A tryptophan on one helix of a YafQ family toxin, from a type II toxin-antitoxin system of Lactobacillaceae, marks the site targeted here. Nearby lie a strand and a second helix bearing both hydrophobic and charged side chains.

Target sequence: MRYQVKISKGFWESAKKLKQKYTNEEFSDIIEEIRESIILLANDGRLPEEYQDHILRRSPYLNHHEYHLYDDDVLVIYVRNENHLYLRFVEVTDHATLNKNSN

Starting 88-residue minibinder: NAAAEDERDAAFARRLIEAVRRAAEEDPALRAHFERILRLLQENGISRPGPYFFGNGFLFIDRDLNIVLFENDEDSDDATLVAVIRAQ

In silico complex, binder last:
């Protein structure tokens, strides 16, 4: 893989909260999409346009990247380090949670 | 039905172990990681998709037998991806 992948403790904690909103089958599908997106990013350094990967411009996630999964219901937040060639996955959430935190 | 669920779990576990053994045979550069995954699967009786946490890392297994192994970093609370198995 072109990039090393790191998962933060906060990413797993947010995934547990997100799990509560979905059936076991729905969450399994979300997890599969997350895994696939991580591997695409690590191999290519970028995602296809349908993920809508973009840089966040406000606290608390200033200069983090955000992209969309699961028919735009799920958001993944990560950072890039081009000098050391790694991606660090910080949080998985939804639009309602992200909007509340971005006040 | 508990008997039907047990049969599905056993079939998944067999396919999972077979997929990891194949990966270890096909990729000498990552063989040590795949053999470690195989031991973790067998020692812990893993038979379903999900995350599985161990003292020094975790496995992430989906229903299609795609597998990722993360190892805990020594100097942070992060974990690093060290092995990938992609089912075909």
């Amino acid at each position: 893989m072109r990039y090393q992948v790191k998962i933060s403790k906060g990413f797993w904690e947010s995934a547990k909260k997100l799990k509560q909103k979905y059936t076991n089958e729905e969450f399994s599908d979300i997890i599969e999409e997350i895994r696939e997106s991580i591997i695409l990013l690590a191999n290519d350094g970028r995602l296809p346009e349908e993920y809508q990967d973009h840089i966040l411009r406000r606290s608390p996630y200033l200069n983090h990247h955000e992209y969309h999964l699961y028919d735009d219901d799920v958001l993944v937040i990560y950072v890039r380090n081009e000098n050391h060639l790694y991606l660090r996955f910080v949080e998985v959430t939804d639009h309602a949670t992200l909007n509340k935190n971005s006040n | 039905n508990a008997a039907a669920e047990d049969e599905r779990d056993a079939a998944f576990a067999r396919r999972l172990i077979e997929a990891v053994r194949r990966a270890a045979e096909e990729d000498p550069a990552l063989r040590a990681h795949f053999e470690r995954i195989l031991r973790l699967l067998q020692e812990n009786g893993i038979s379903r998709p999900g995350p599985y946490f161990f003292g020094n890392g975790f496995l992430f297994i989906d229903r299609d037998l795609n597998i990722v192994l993360f190892e805990n970093d020594e100097d942070s609370d992060d974990a690093t991806l060290v092995a990938v198995i992609r089912a075909q």

All structures and changes in binding were computed, and none was measured. Each step made substitutions in the binder and was compared with the parent sequence, the best design up to then.

## Step 1: D78Q+R86Y

Binder D78 formed a salt bridge with target R88, while R86 had no steady contact. The pair came out far behind in the prediction, with no reliable placement on the target. Losing the bridge may have mattered, but neither substitution was tested alone.

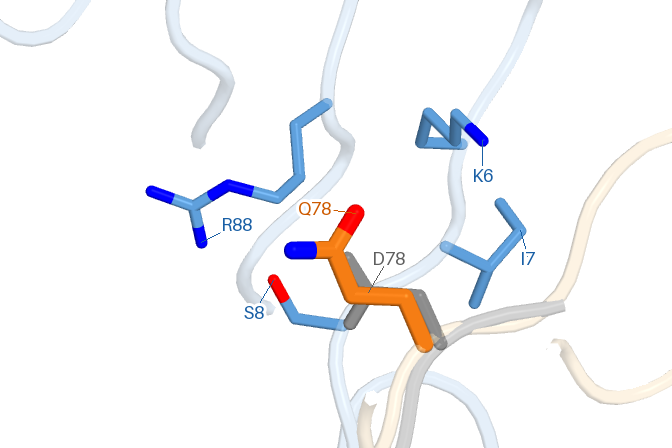
D78Q near target K6, I7, S8 and R88, with the old side chain gray, the new one orange and target residues blue. These views use one predicted model apiece and draw its polar contacts as dashes; only those that persist from model to model count as bonds in the text.

## Step 2: D62N+D73Y

Both aspartates made salt bridges, D62 with target R35 and D73 with target K6, though D62 also sat near the target's acidic E32. Predicted affinity was much lower, and no dependable complex emerged. Removing both charges probably cost more than easing that repulsion returned.

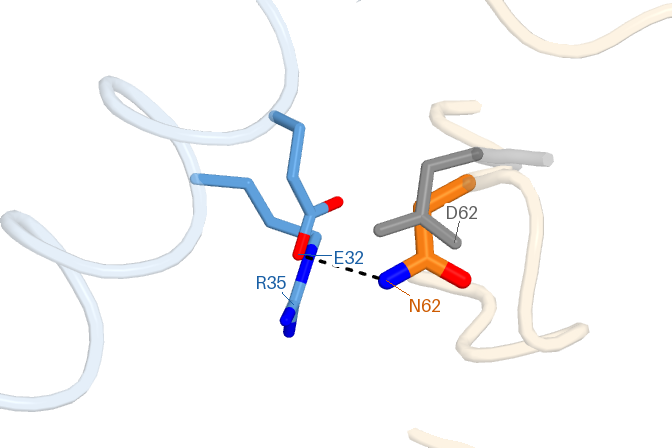
D62N beside target E32 and R35.

## Step 3: V68S

V68, on the binder's third strand, rested against target R35. The substitution was computed to be strongly unfavorable. Serine hydrogen-bonded to R35, but the D62 salt bridge and F60's contact with target I31 disappeared, suggesting that the surrounding fit was disturbed in this parent.

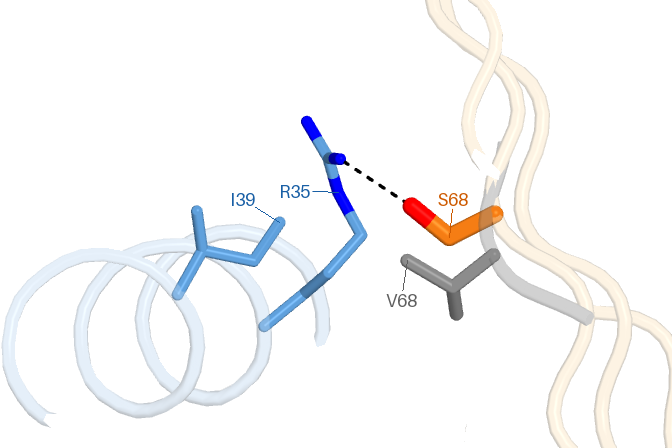
V68S with target R35 and I39.

## Step 4: R31A

The binder's R31, on its second helix, had no lasting contact with the target. Predicted affinity was essentially unchanged. Alanine made no contact either, and the parent sequence was kept.

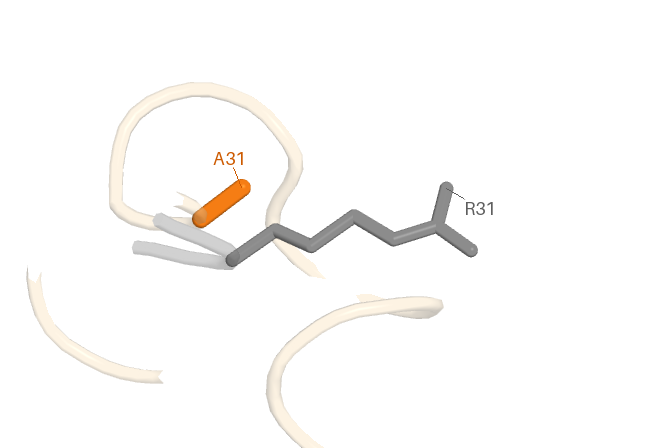
R31A, with no target residue close enough to draw.

## Step 5: F70L+L81E

F70 covered target V5 and I7. L81 lay against target M1 and V5, pairing its backbone with V5. The variant was a far poorer predicted binder and could not be placed with confidence. A smaller side chain and a new charge plausibly spoiled this hydrophobic patch.

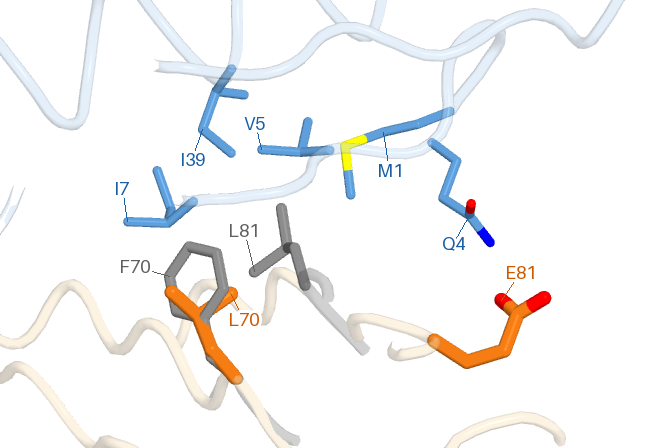
L81E+F70L laid onto the earlier design's pose, near target M1, V5, I7 and I39.

## Step 6: N66E+V68Q+T80Y

N66 and V68 leaned on target R35, while T80 touched target Q4 and hydrogen-bonded to K6. This combination fell far behind in the prediction. With no trustworthy bound structure, the cause remained unclear.

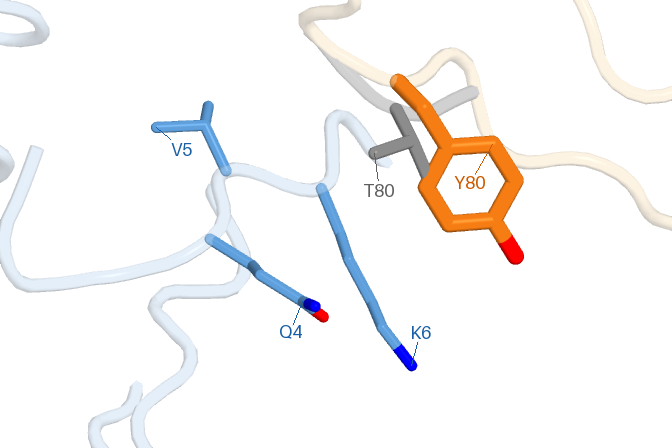
T80Y beside target Q4, V5 and K6.

## Step 7: F70E

Here only F70, the ring over target V5 and I7, was replaced. The design was expected to be a much weaker binder, and its docking was uncertain. A carboxylate is costly to bury against hydrocarbon, so this position probably needed a large nonpolar side chain.

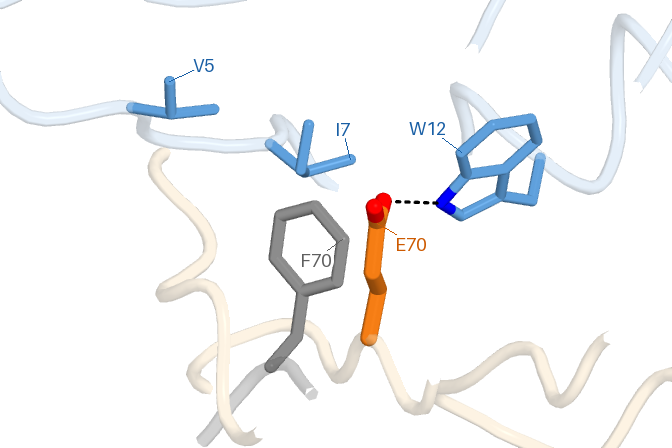
F70E near target V5, I7 and W12.

## Step 8: F60M+R63E+D78E

F60 contacted target W12 and I31, R63 formed salt bridges with target D29 and E32, and D78 paired with target R88. Predicted affinity was lower. M60 kept its neighbors and added R35, and E78 preserved the bridge, but E63 lost contact. Charge reversal beside an acidic patch was the likeliest cause, though it was not isolated.

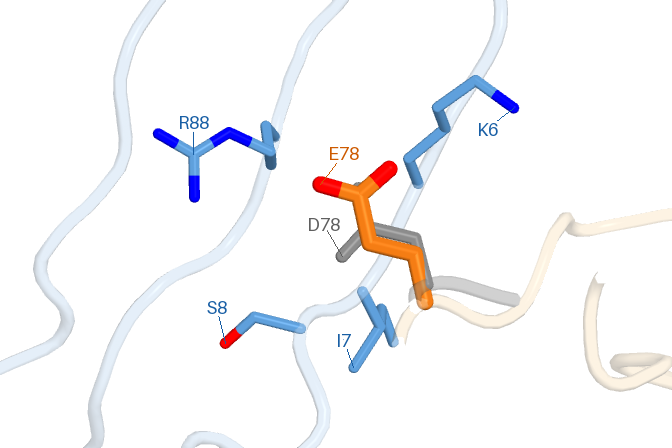
D78E near target K6, I7, S8 and R88.

## Step 9: F58Q+F60Y+D64A

F58 and F60 both pressed on target W12, F60 also met I31, and D64 sat near the like charge of target E32. The set was computed to be highly unfavorable, yielding no convincing complex. Added polarity around the tryptophan may have outweighed any relief of repulsion.

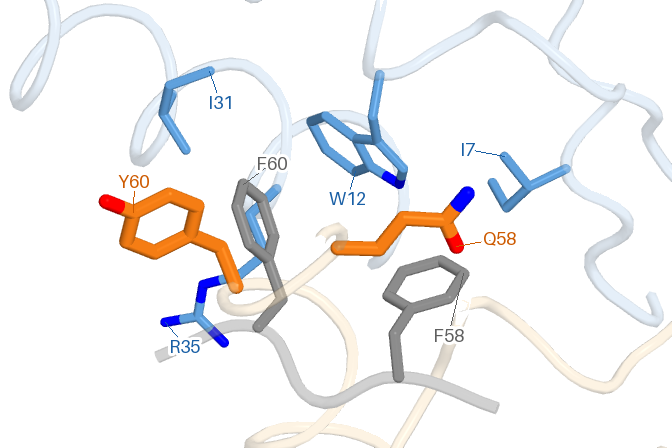
F60Y+F58Q with target I7, W12, I31 and R35.

## Step 10: F60W

F60, on the binder's second strand, reached only target W12 and I31. Tryptophan came out ahead in the prediction, and this variant became the parent sequence. W60 kept those contacts, added target I7, I34, R35 and I38, and made a hydrogen bond with R35 involving the backbone. The larger ring apparently filled space between the target's strand and helices that phenylalanine had left open.

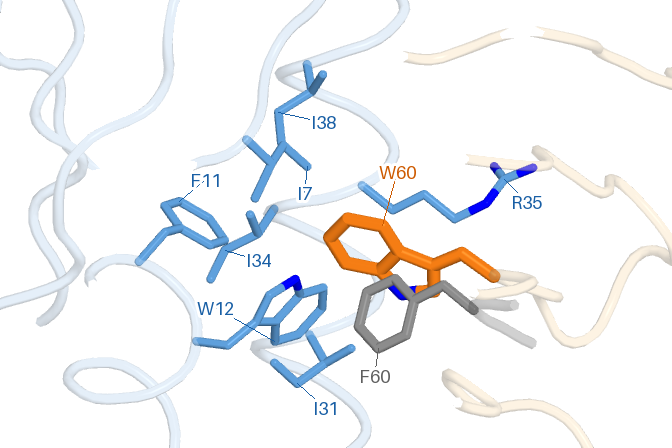
F60W among target I7, F11, W12, I31, I34, R35 and I38.

## Step 11: P51K+A79H+L81I

P51 lay against target W12. A79 and L81 made backbone hydrogen bonds with target I7 and V5, respectively, and L81 also touched M1. The result was a much poorer predicted binder. The strand pairing survived and H79 hydrogen-bonded to W12, but K51 only grazed W12, F53 left it, and W60 lost target I34 and I38. The hydrophobic cluster seems to have loosened.

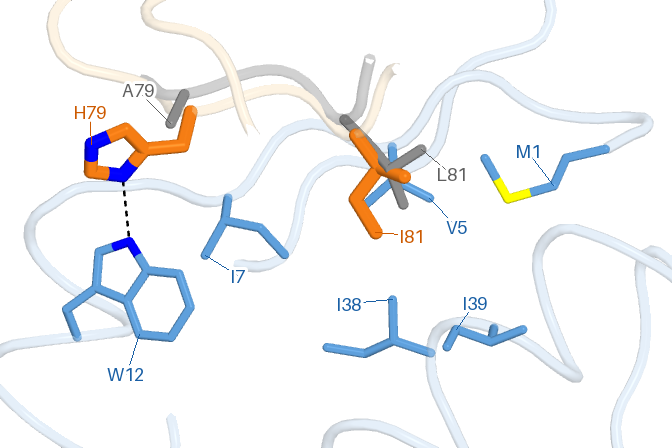
L81I+A79H near target M1, V5, I7, W12, I38 and I39.

## Step 12: W60L

W60 spanned the hydrophobic surface from target I7 and W12 to I38. With leucine, the design was expected to be a weaker binder. L60 touched only W12, probably because it was too small to reach the other helix.

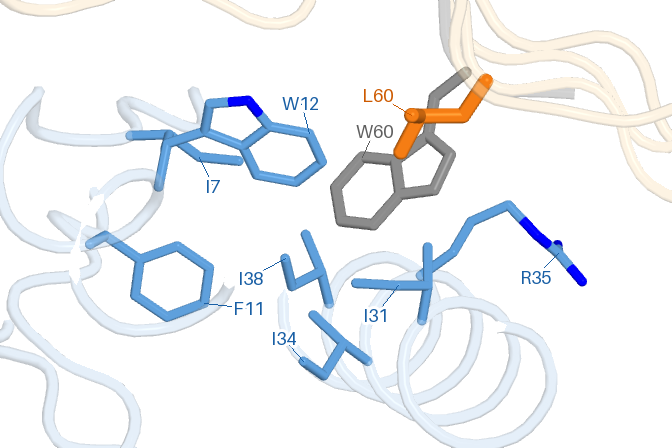
W60L among target I7, W12, I31, I34, R35 and I38.

## Step 13: E25R+N44S

E25 and N44, on the binder's first and second helices, made no steady target contacts. Predicted affinity was higher, and both substitutions were carried forward. Neither new residue engaged the target, and V68 lost its packing against target I39, so the contacts did not explain the gain.

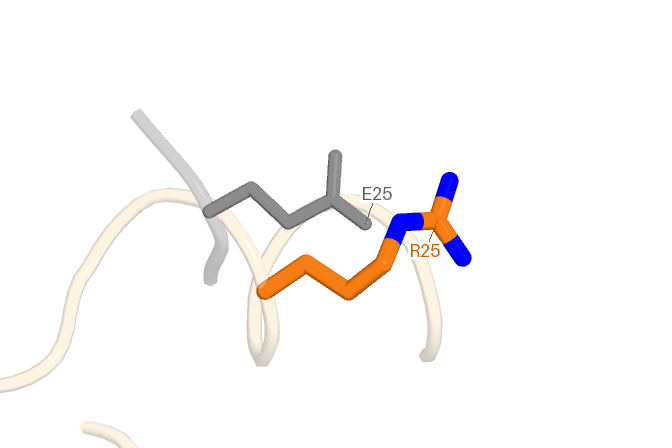
E25R, with no target residue near enough to show.

## Step 14: E7A+V68S+A79S

The binder's E7 had no steady contact, V68 now only brushed target R35 and I39, and A79 paired with the backbone of target I7. The prediction was about level, so the parent sequence stayed. S68 hydrogen-bonded to R35, and S79 kept the pairing. Unlike in step 3, V68S brought no evident penalty, perhaps because valine contributed little once W60 was present, or because the other substitutions compensated.

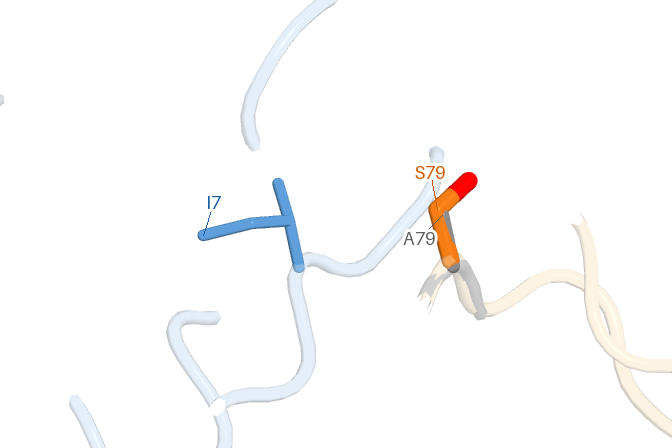
A79S beside target I7.

## Step 15: R21E+E71L+A79S

Neither R21, on the binder's first helix, nor E71, on its third strand, held a target contact, while A79 had its backbone bond to target I7. Together the substitutions were computed to be favorable, and all entered the parent sequence. E21 and L71 made no contacts, S79 retained the bond, and P51 gained target I31. The benefit may have been indirect and could not be assigned to one substitution.

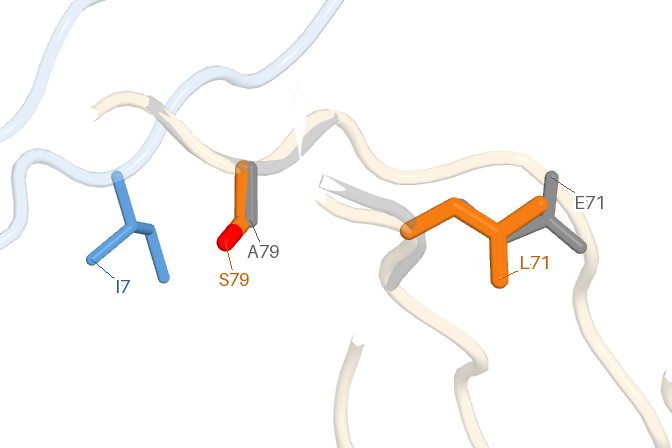
A79S+E71L, with target I7.

## Step 16: R36E+P49A+P51L

Binder R36 had no steady contact, P49 skimmed target E32, and P51 sat against target W12 and I31. The variant came out far behind in the prediction. The binder shifted, L51 kept only I31, and hydrogen bonds from W60 and N66 to target R35 and from R63 to E32 were lost. Removing two rigid prolines may have reshaped this edge.

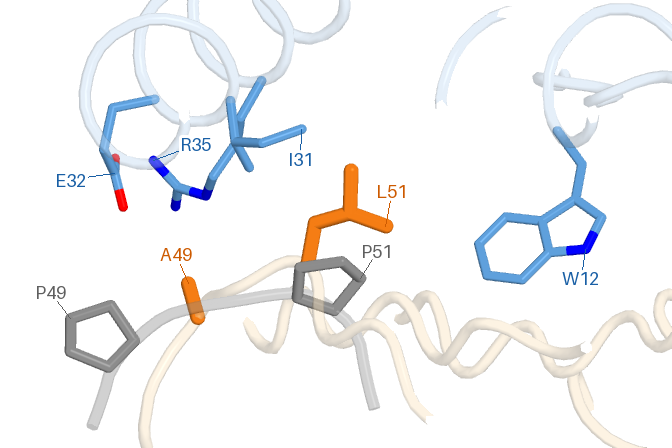
P51L+P49A near target W12, I31, E32 and R35.

## Step 17: F53Y+F58W+I67W

F53 and F58 both contacted target W12, and I67 lightly touched target R35. Predicted affinity was far lower, with no credible docking. The larger side chains may have crowded the interface or the binder's own fold.

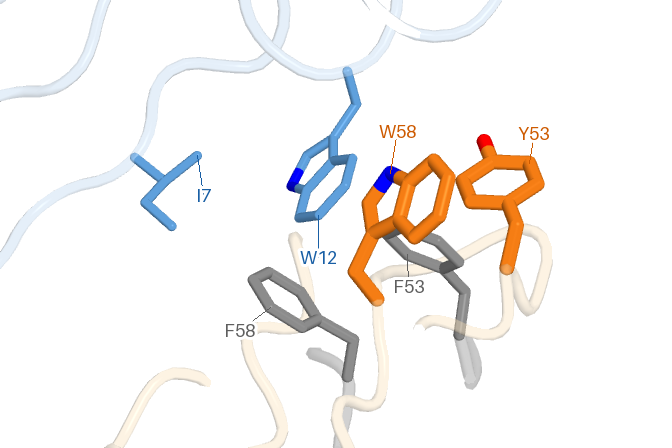
F58W+F53Y laid onto the earlier design's pose, near target I7 and W12.

## Step 18: P51L

P51, on the binder's first strand, bridged target W12 and I31. Leucine alone made a poorer predicted binder. L51 kept W12 but lost I31, while W60 lost target I7 and R63 its hydrogen bond with target E32. Proline's compact ring probably suited this spot better than a longer, flexible side chain.

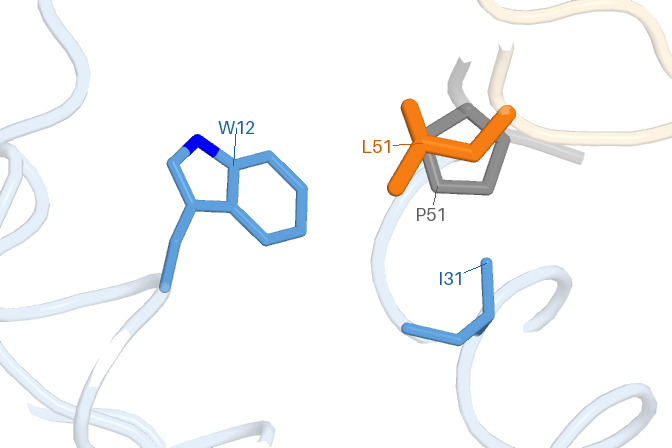
P51L with target W12 and I31.

## Step 19: W60F

W60 touched target I7, W12, I31, I34, R35 and I38. Restoring phenylalanine was computed to be strongly unfavorable. F60 reached only W12, I31 and R35, and the hydrogen bond to R35 was gone. This reinforced the inference that the site rewarded tryptophan's breadth beyond aromatic character alone.

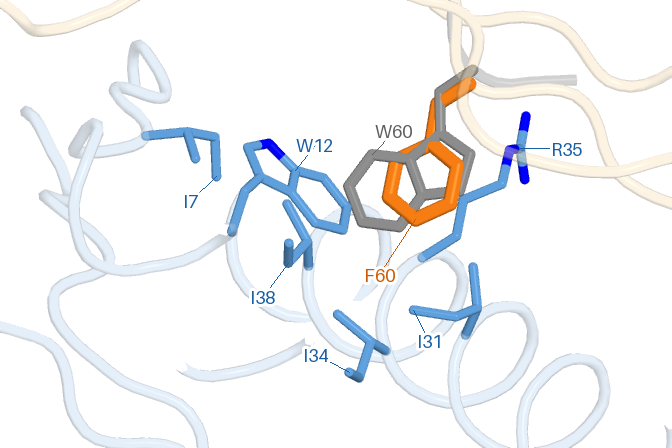
W60F among target I7, W12, I31, I34, R35 and I38.

## What this target wants from a binder

The best design was that of step 15, carrying R21E+E25R+N44S+F60W+E71L+A79S. It was expected to be a much stronger binder than the starting design, and its interface was modelled with confidence.

Final sequence: NAAAEDERDAAFARRLIEAVERAAREDPALRAHFERILRLLQESGISRPGPYFFGNGFLWIDRDLNIVLFLNDEDSDDSTLVAVIRAQ

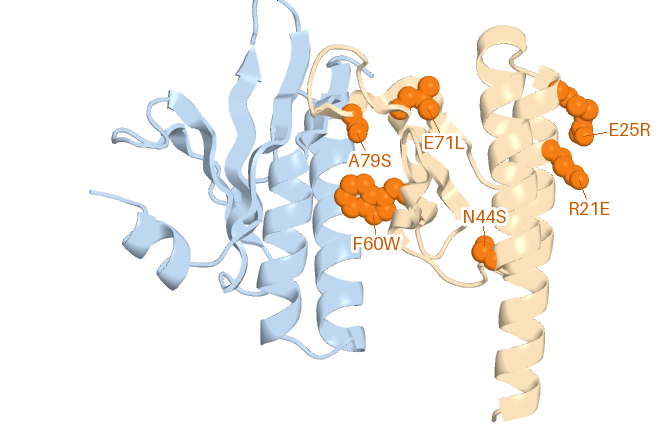
The final complex, with the target pale blue, the binder pale orange and the side chains that differ from the start as orange spheres.

The predictions favored a hydrophobic center: tryptophan at binder position 60, reaching from target I7 and W12 to I31, I34, R35 and I38, with proline at 51 and phenylalanine at 70, over target V5 and I7. Phenylalanines at 53 and 58 completed the cover of W12, though they were changed only in combinations.

Around this center, the favored designs paired the backbones of binder residues 79 and 81 with target I7 and V5, with a small side chain at 79 and leucine at 81. They kept acidic residues at 62, 73 and 78, facing target R35, K6 and R88, and arginine at 63 near target E32. The evidence for these also came from combined substitutions.

The predictions argued against shrinking position 60, putting a charge at 70 or replacing P51 with leucine. Less decisively, they disfavored removing salt bridges and adding polarity or bulk to the other rings around target W12.